# Shaping a minibinder for a DUF2116 zinc-ribbon protein

The target is a DUF2116 family Zn-ribbon domain-containing protein from Sphingobacteriaceae, or possibly one domain of it: MKTDIAPIKIHCEECNEILHGRTDKRFCSDLCRTSFNNRRRQKEAAIDPPFIQEIPKVILKNYRILRKLSAGEKITVKKSMLEKQGFNFKFMTSYYTTLDGDIYHFCFDLGYLPIKSDRILIVNQPSQIEI

The starting binder is a helical miniprotein of 74 residues: QYSALDELVNRILQENDLDLPYAKFASEFFDRAMEENGGGDDADFSEEELRELERRFYEELREYEERRRREEEA

Co-folded model of the target and the binder:
Amino acid sequence: MKTDIAPIKIHCEECNEILHGRTDKRFCSDLCRTSFNNRRRQKEAAIDPPFIQEIPKVILKNYRILRKLSAGEKITVKKSMLEKQGFNFKFMTSYYTTLDGDIYHFCFDLGYLPIKSDRILIVNQPSQIEI
Amino acid sequence: QYSALDELVNRILQENDLDLPYAKFASEFFDRAMEENGGGDDADFSEEELRELERRFYEELREYEERRRREEEA
């Protein structure tokens, strides 16, 4: 009896060689799996506009400025102290609106509220980093 | 460069662990005190004046807390 029915061929997704073993196998070796994953990550990074990598760095710098000035405590400082450190008032991670309508802007769990006399109230609110 | 008033304000903010609305209230109270005392960045307060400001702050804080409680009930 002739058994010429060929099994279904599956191929390595990186090198295209025929795979043997489990039907859910995707790669012939760890080298191919690693190469495939590295290429995919590089391809995804290449399609992002530059600001996707840069704005988070600005937000992190803002956070570090707030932390340096406040040491994690509630404090008031002159707005000029933030400006001298290079604080960027455009970028934040979140905000919190009080019942009185005041808007605190946060970089992670450290935030600020501009007040009269060119001062900034720096505060912390752990709920701003809850995912 | 913190003035004696700045040191008082920051102490009050830190010792009382005030919620955000109350932290703003505290900061604005002391901004008004600065304006009333001559309006400059370099306003000088005596120790006696600072003690009186602190006393007035806690009195006004209590009144603010009562007003907020009534507004929440409405």

The site lies on the target's strands and adjoining loops, in three stretches: E73 to K78, Y96 to F106, and L113 to Q125. Every structure and binding outcome here comes from modelling the two proteins together, and none is measured.

Edits always name binder residues. Each design is compared with the reference, the best design so far, and edits carry forward only when their design takes over that role.

## Around the binder's second helix

The first design, Y2S/K24H/S27D/M34L, changes one loop residue and three in helix 2. The starting binder has no reliable placement on the target, so we have no contacts to consult. Is this a predicted upgrade or downgrade for binding?

A downgrade. The variant has no dependable placement either, so contacts cannot explain the result, and no single edit can be blamed.

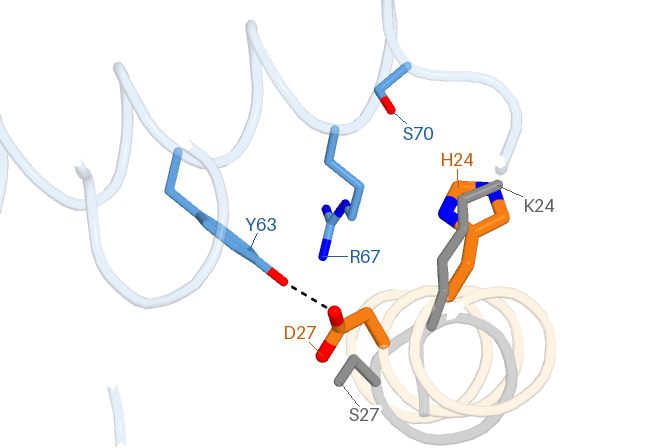
K24H and S27D near target Y63, R67 and S70, with the old binder overlaid on the new pose; old side chains are gray, new ones orange and target residues blue. Each close-up shows one of several predicted models, with close polar atoms joined by dashes; the text follows the consensus of the predictions, so the two can differ.

R32S replaces a long, positive side chain in helix 2, again without known contacts, with a small polar one. Will it let the binder engage the target more strongly?

Yes, the prediction is stronger binding, and R32S enters the reference. The binder now has a defined position, although S32 makes no consistent contact. Perhaps arginine's bulk or charge hinders docking, but the contacts do not settle this.

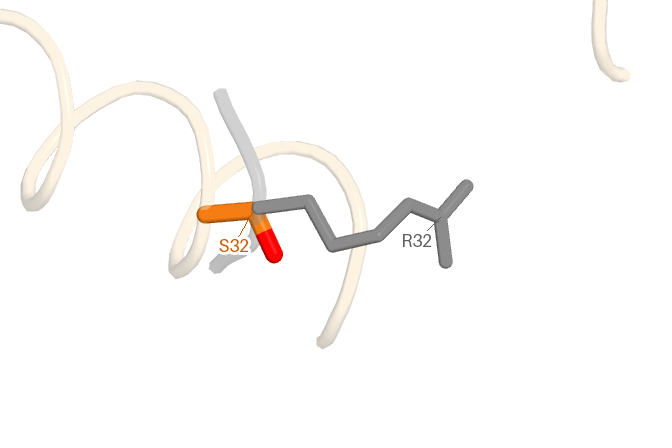
R32S, with no target residue close enough to draw.

## Along the target's K74 to K78 stretch

L13, in helix 1, rests against target K74 and I75. Should L13W, with its much larger side chain, be considered a gain-of-binding variant?

No, it is predicted to lose a great deal of binding, and the model can no longer place it with confidence. The space that accommodates leucine is probably too tight for tryptophan's double ring.

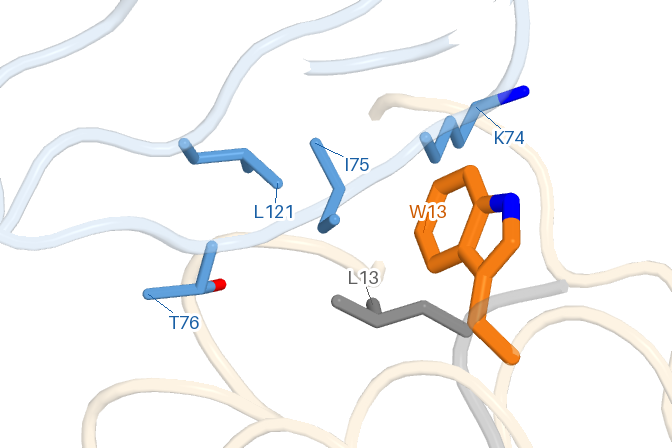
L13W overlaid on the reference pose, near target K74, I75, T76 and L121.

The binder's loop residue D41 lies against target K78 and forms a salt bridge with it. For binding, is D41Y an upgrade or a downgrade?

A large predicted downgrade, with no reliable docking. Tyrosine cannot supply the negative charge that pairs with the lysine, which suggests that this salt bridge helps hold the binder in place.

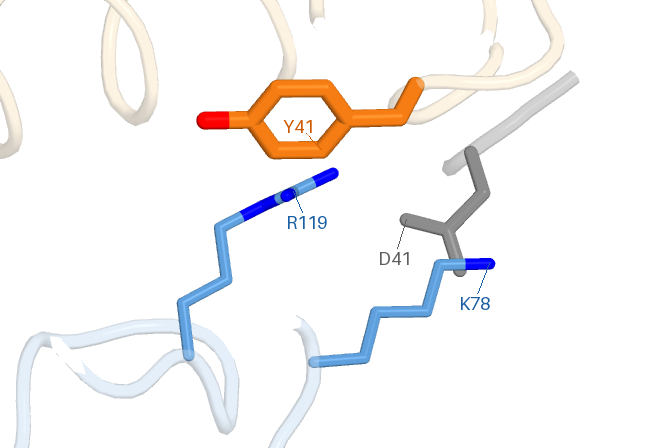
D41Y overlaid on the reference pose, beside target K78 and R119.

## The start of helix 2 and the rest of the binder

K24 touches target L113 and D102, forming a salt bridge with the latter. Will K24R, which keeps the positive charge, strengthen the hold on the target?

No, modelled binding is far weaker, and the placement becomes uncertain. Charge alone seems insufficient here. Arginine's broad, flat tip may be harder to fit into this particular interface.

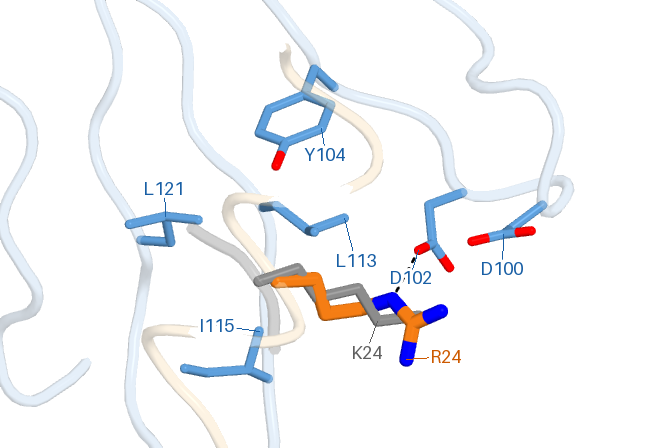
K24R among target D100, D102, Y104, L113, I115 and L121.

Now take P21R/K24E/E35K/D41G. P21 only grazes target D100, E35 hydrogen-bonds to target S117, and K24 and D41 make the salt bridges we have just met. Does this combination gain binding?

No, it is expected to lose heavily, and no clear binding position emerges. K24E would put an acid beside the target's acidic D102, while D41G removes the partner of target K78. Either could hurt, but four simultaneous edits leave the cause open.

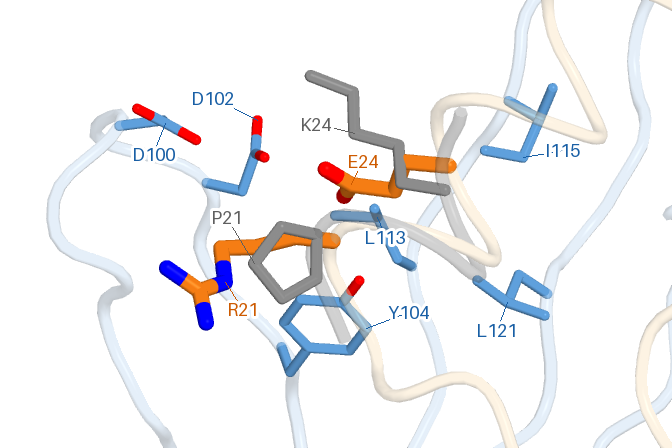
K24E and P21R overlaid on the reference pose, near target D100, D102, Y104 and L113.

P21D changes only that proline, with its glancing touch on target D100. Is it an upgrade or a downgrade?

A predicted upgrade, and P21D joins the reference. D21 hydrogen-bonds to target Y96 and the backbone of target L99, and lies against both and T98. A short hydrogen-bond acceptor seems to reach partners that proline cannot use.

The wider interface shifts too. Binder L13 gains target L121, and L20 gains target F106 and Q125. Binder E28 leaves target I115, and the salt bridges from D17 to target K74 and from D31 to target R119 disappear.

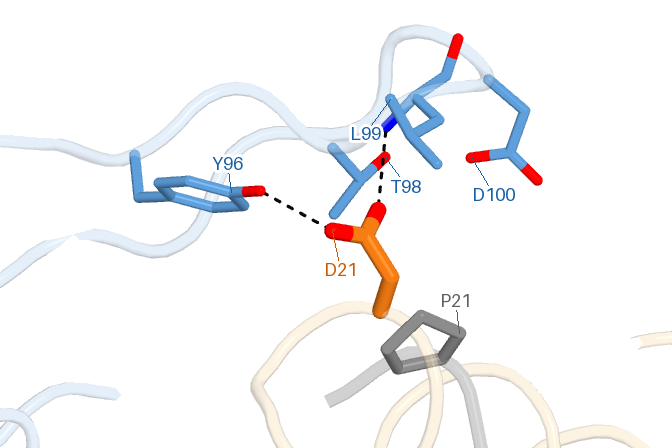
P21D beside target Y96, T98, L99 and D100.

A74, the binder's last residue, has no consistent contact with the target. Will A74Q make the binder hold on more strongly?

No, predicted binding is about the same, and the reference stands. Glutamine finds no lasting partner either, so this tip probably has little bearing on the interface.

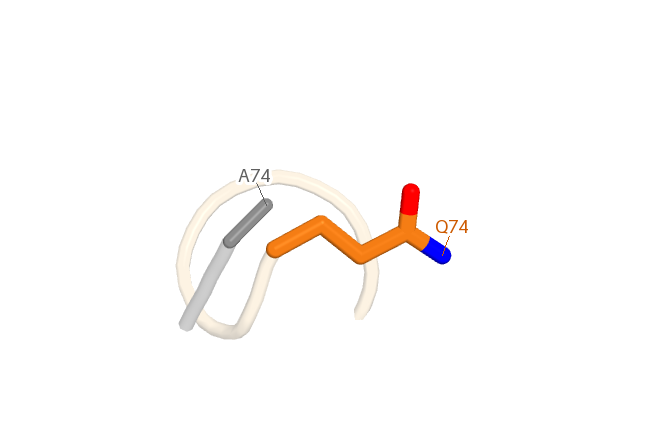
A74Q, with no target residue within drawing range.

L20 nestles among target Y96, Y104, F106, V123 and Q125, and its backbone hydrogen-bonds to target Y104. Should we count L20P as a gain of binding?

No, the computed loss is large, and the binder has no dependable pose. Proline cannot reach as far into this aromatic, hydrophobic patch. It also constrains the backbone and lacks an amide hydrogen, so it may disturb both packing and hydrogen bonding.

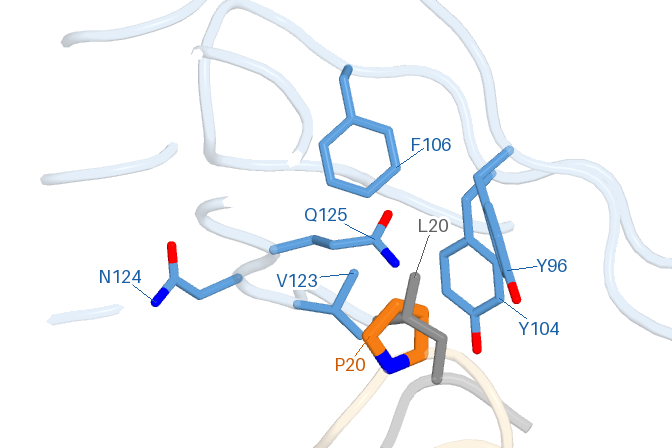
L20P with target Y96, Y104, F106, V123, N124 and Q125.

With D21 present, K24 forms salt bridges to both target D100 and D102, touches target T98 and L113, and makes a hydrogen bond involving the backbone with target Y104. In this setting, is K24R an upgrade or a downgrade?

A predicted downgrade, though milder than before. R24 keeps both salt bridges and the hydrogen bond, and now leans on target D100 and Y104. Elsewhere, binder L13 loses target I75, and D31 trades its contacts with target S117 for one with K116. Accommodating arginine seems to nudge other parts of the interface out of position.

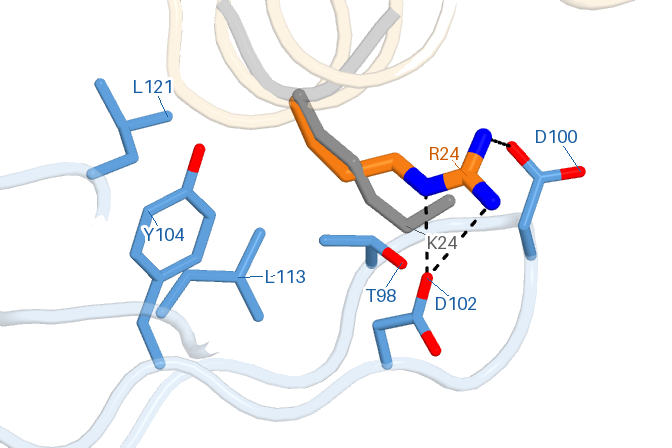
K24R among target T98, D100, D102, Y104, L113 and L121.

Consider L13F/D21I/D41K/R68Q. L13 contacts target K74, I75 and L121, and D21 hydrogen-bonds to target Y96 and L99. D41 now pairs with both target K78 and R119, while R68, in helix 3, touches target L99. Will these edits tighten binding?

No, predicted binding is much weaker, with no trustworthy placement. Isoleucine cannot make aspartate's side-chain hydrogen bonds, lysine would face two positive charges, and phenylalanine may crowd position 13. All are plausible causes, and this design cannot separate them.

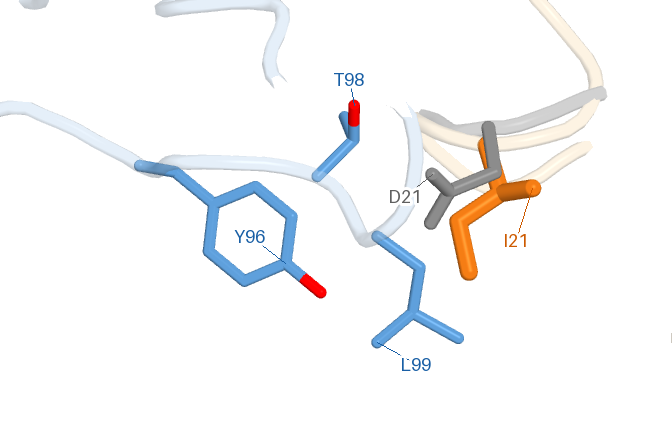
D21I overlaid on the reference pose, beside target Y96, T98 and L99.

## The interface's rim and the face of helix 2

In Y2F/L18F/M34F/E47Q, two of the old residues, Y2 and E47, have no regular target contact. L18 makes a backbone hydrogen bond with target K74, and M34 lies against target R119. Is this a gain-of-binding variant?

Yes, it gains predicted binding, and all four edits enter the reference. F2 reaches target V77, F18 and F34 keep their predecessors' contacts, and Q47 stays clear of the target. Binder L13 loses target L121. Added hydrophobic packing may help, but no edit can take individual credit.

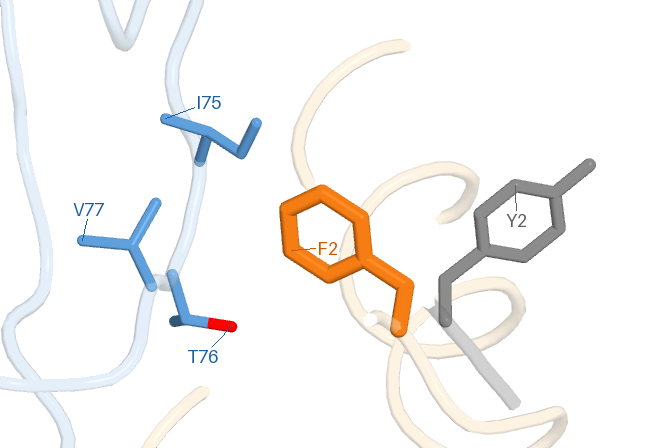
Y2F near target I75, T76 and V77.

S27, in the middle of helix 2, sits against target I115. For binding, is S27D an upgrade or a downgrade?

A steep predicted downgrade, and the docking becomes unreliable. Pressing a charged group against isoleucine probably strips it of water without offering a partner in return.

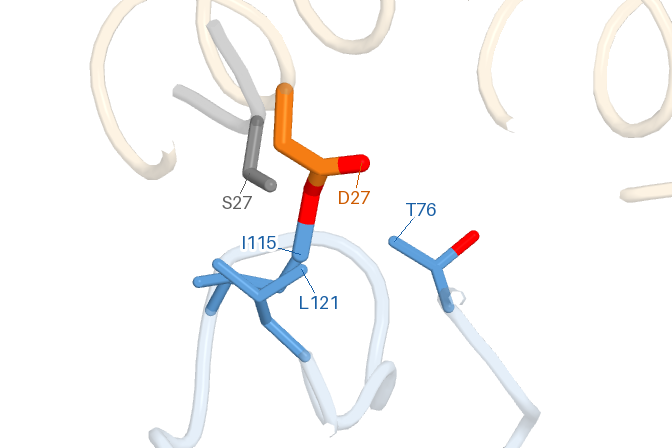
S27D near target T76, I115 and L121.

D21N removes the charge from the residue that hydrogen-bonds to target Y96 and L99 and touches T98. Will the binder engage more strongly?

No, about as strongly in the model, so D21 stays. N21 keeps both hydrogen bonds, though it no longer packs against target Y96. This position appears to need a short hydrogen-bonding group more than a negative charge.

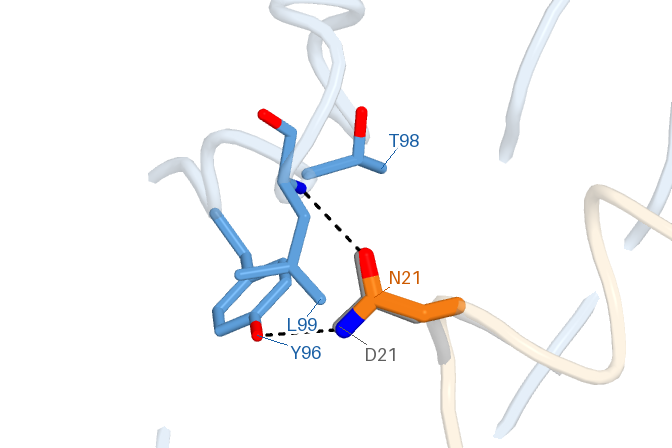
D21N beside target Y96, T98 and L99.

L20Q/K24F/S27G/D31Y changes four residues along helix 2. L20 fills the aromatic patch, K24 pairs with target D100 and D102, and S27 touches target I115. D31 also touches target I115 and hydrogen-bonds to target S117. Should we expect a gain of binding?

No, a large loss is predicted. Q20 loses target F106 and V123, F24 forms neither salt bridge, and G27 scarcely reaches target I115. Y31 hydrogen-bonds to target T76 and spreads over its neighbours at the site, but binder Q14 and A23 lose their contacts with target K74. The new contacts apparently cannot offset the combined loss of hydrophobic packing and charge pairing.

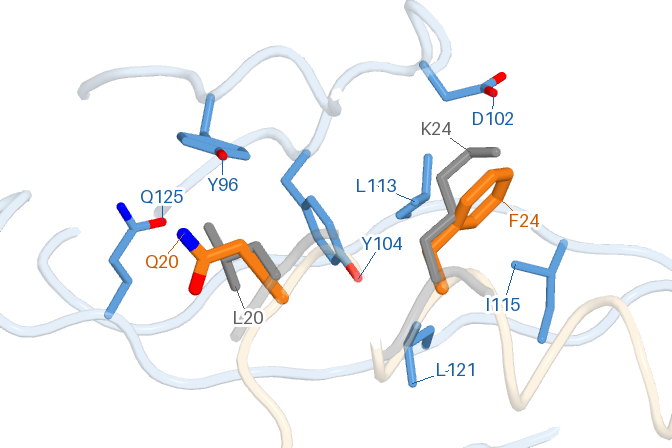
K24F and L20Q among target Y96, D102, Y104, L113, I115, L121 and Q125.

Next comes F2M/Y22E/S27A/D31A. F2 touches target V77, Y22 has no stable contact, S27 rests on target I115, and D31 contacts target I115 and S117. Upgrade or downgrade?

A predicted upgrade, and the reference takes all four edits. A27 touches target L121 as well as I115, and A31 meets target K116, giving up the hydrogen bonds to S117. Neither M2 nor E22 holds a contact, so the earlier touch on target V77 seems dispensable.

Elsewhere, binder L13 regains target L121, and S32 hydrogen-bonds to target K116. Binder E28 returns to target I115 and moves away from the like charge of target D102. Small, helix-favoring alanines may let the helix sit more snugly, although their effect is not isolated.

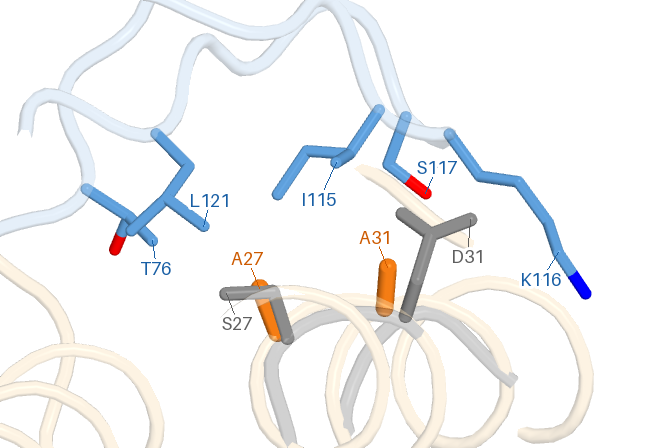
D31A and S27A near target T76, I115, K116, S117 and L121.

## Around the target's L99 to D102 stretch

E71, in helix 3, makes no persistent target contact. Will reversing its charge with E71R strengthen binding?

No, computed binding is roughly unchanged, and E71 stays. R71 merely brushes target L99 and D100, probably too loosely for the opposite charges to matter.

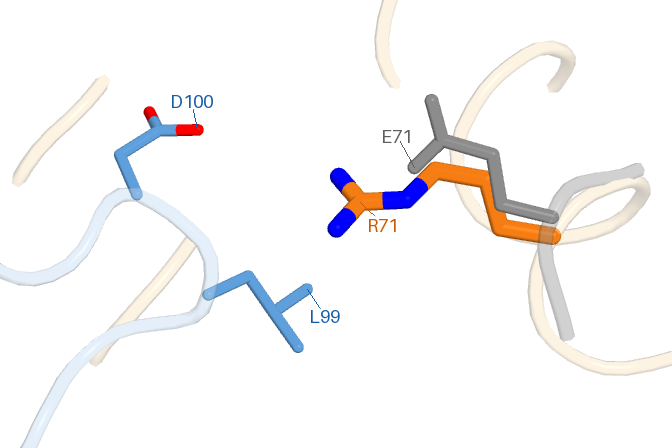
E71R near target L99 and D100.

In the reference that now carries A27 and A31, K24 still pairs with target D100 and D102 and contacts target T98, Y104 and L113. Should K24R be considered a gain-of-binding variant here?

No, the predicted effect is neutral, and lysine stays. R24 preserves both salt bridges, while binder E28 comes close to the like-charged target D102 again. The same edit has gone from very costly to costly to neutral, suggesting that tolerance for arginine depends on the surrounding interface.

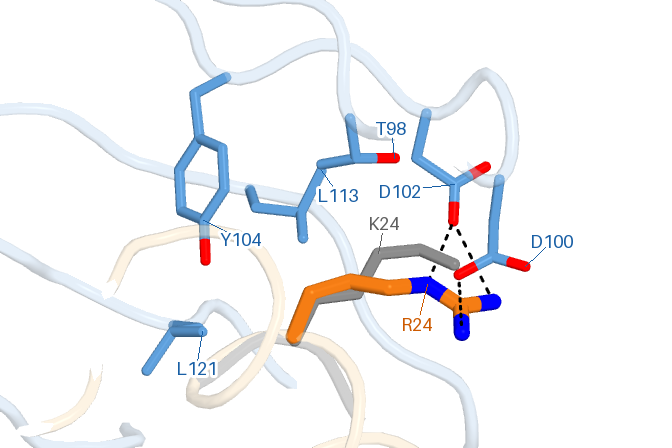
K24R with target T98, D100, D102, Y104, L113 and L121.

## The whole interface

The best design carries Y2M/L18F/P21D/Y22E/S27A/D31A/R32S/M34F/E47Q. It is predicted to bind far better than the starting binder, with a confidently modelled interface.

Its sequence is: QMSALDELVNRILQENDFDLDEAKFAAEFFASAFEENGGGDDADFSQEELRELERRFYEELREYEERRRREEEA

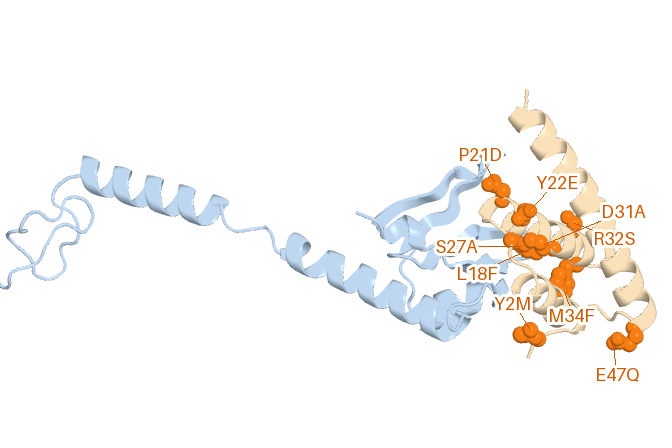
The final complex, with the target pale blue, the binder pale orange and side chains that differ from the start shown as orange spheres.

The predictions favor a binder whose second helix carries most of the interface. Position 20 suits leucine, filling the patch around target Y96, Y104, F106 and V123. Position 21 suits aspartate or asparagine, hydrogen-bonding to target Y96 and the L99 backbone. Position 24 suits a positive side chain facing target D100 and D102, with lysine never bettered by arginine.

Farther along, the predictions favor small residues facing target I115, K116 and L121: serine over arginine at 32, and alanine at 27 and 31, though the alanines are supported only within a group of edits. On the flanks, they favor leucine at 13 against target K74, I75 and L121, and aspartate at 41 paired with target K78 and R119. Binder N10 and Q14 add hydrogen bonds to target T76 and K74, and D6 pairs with target R119, but these positions remain untested.

The modelled outcomes warn against tryptophan at 13, proline at 20, aspartate at 27, and giving up the charges at 24 and 41. The edits at the binder's far end, positions 71 and 74, make little predicted difference.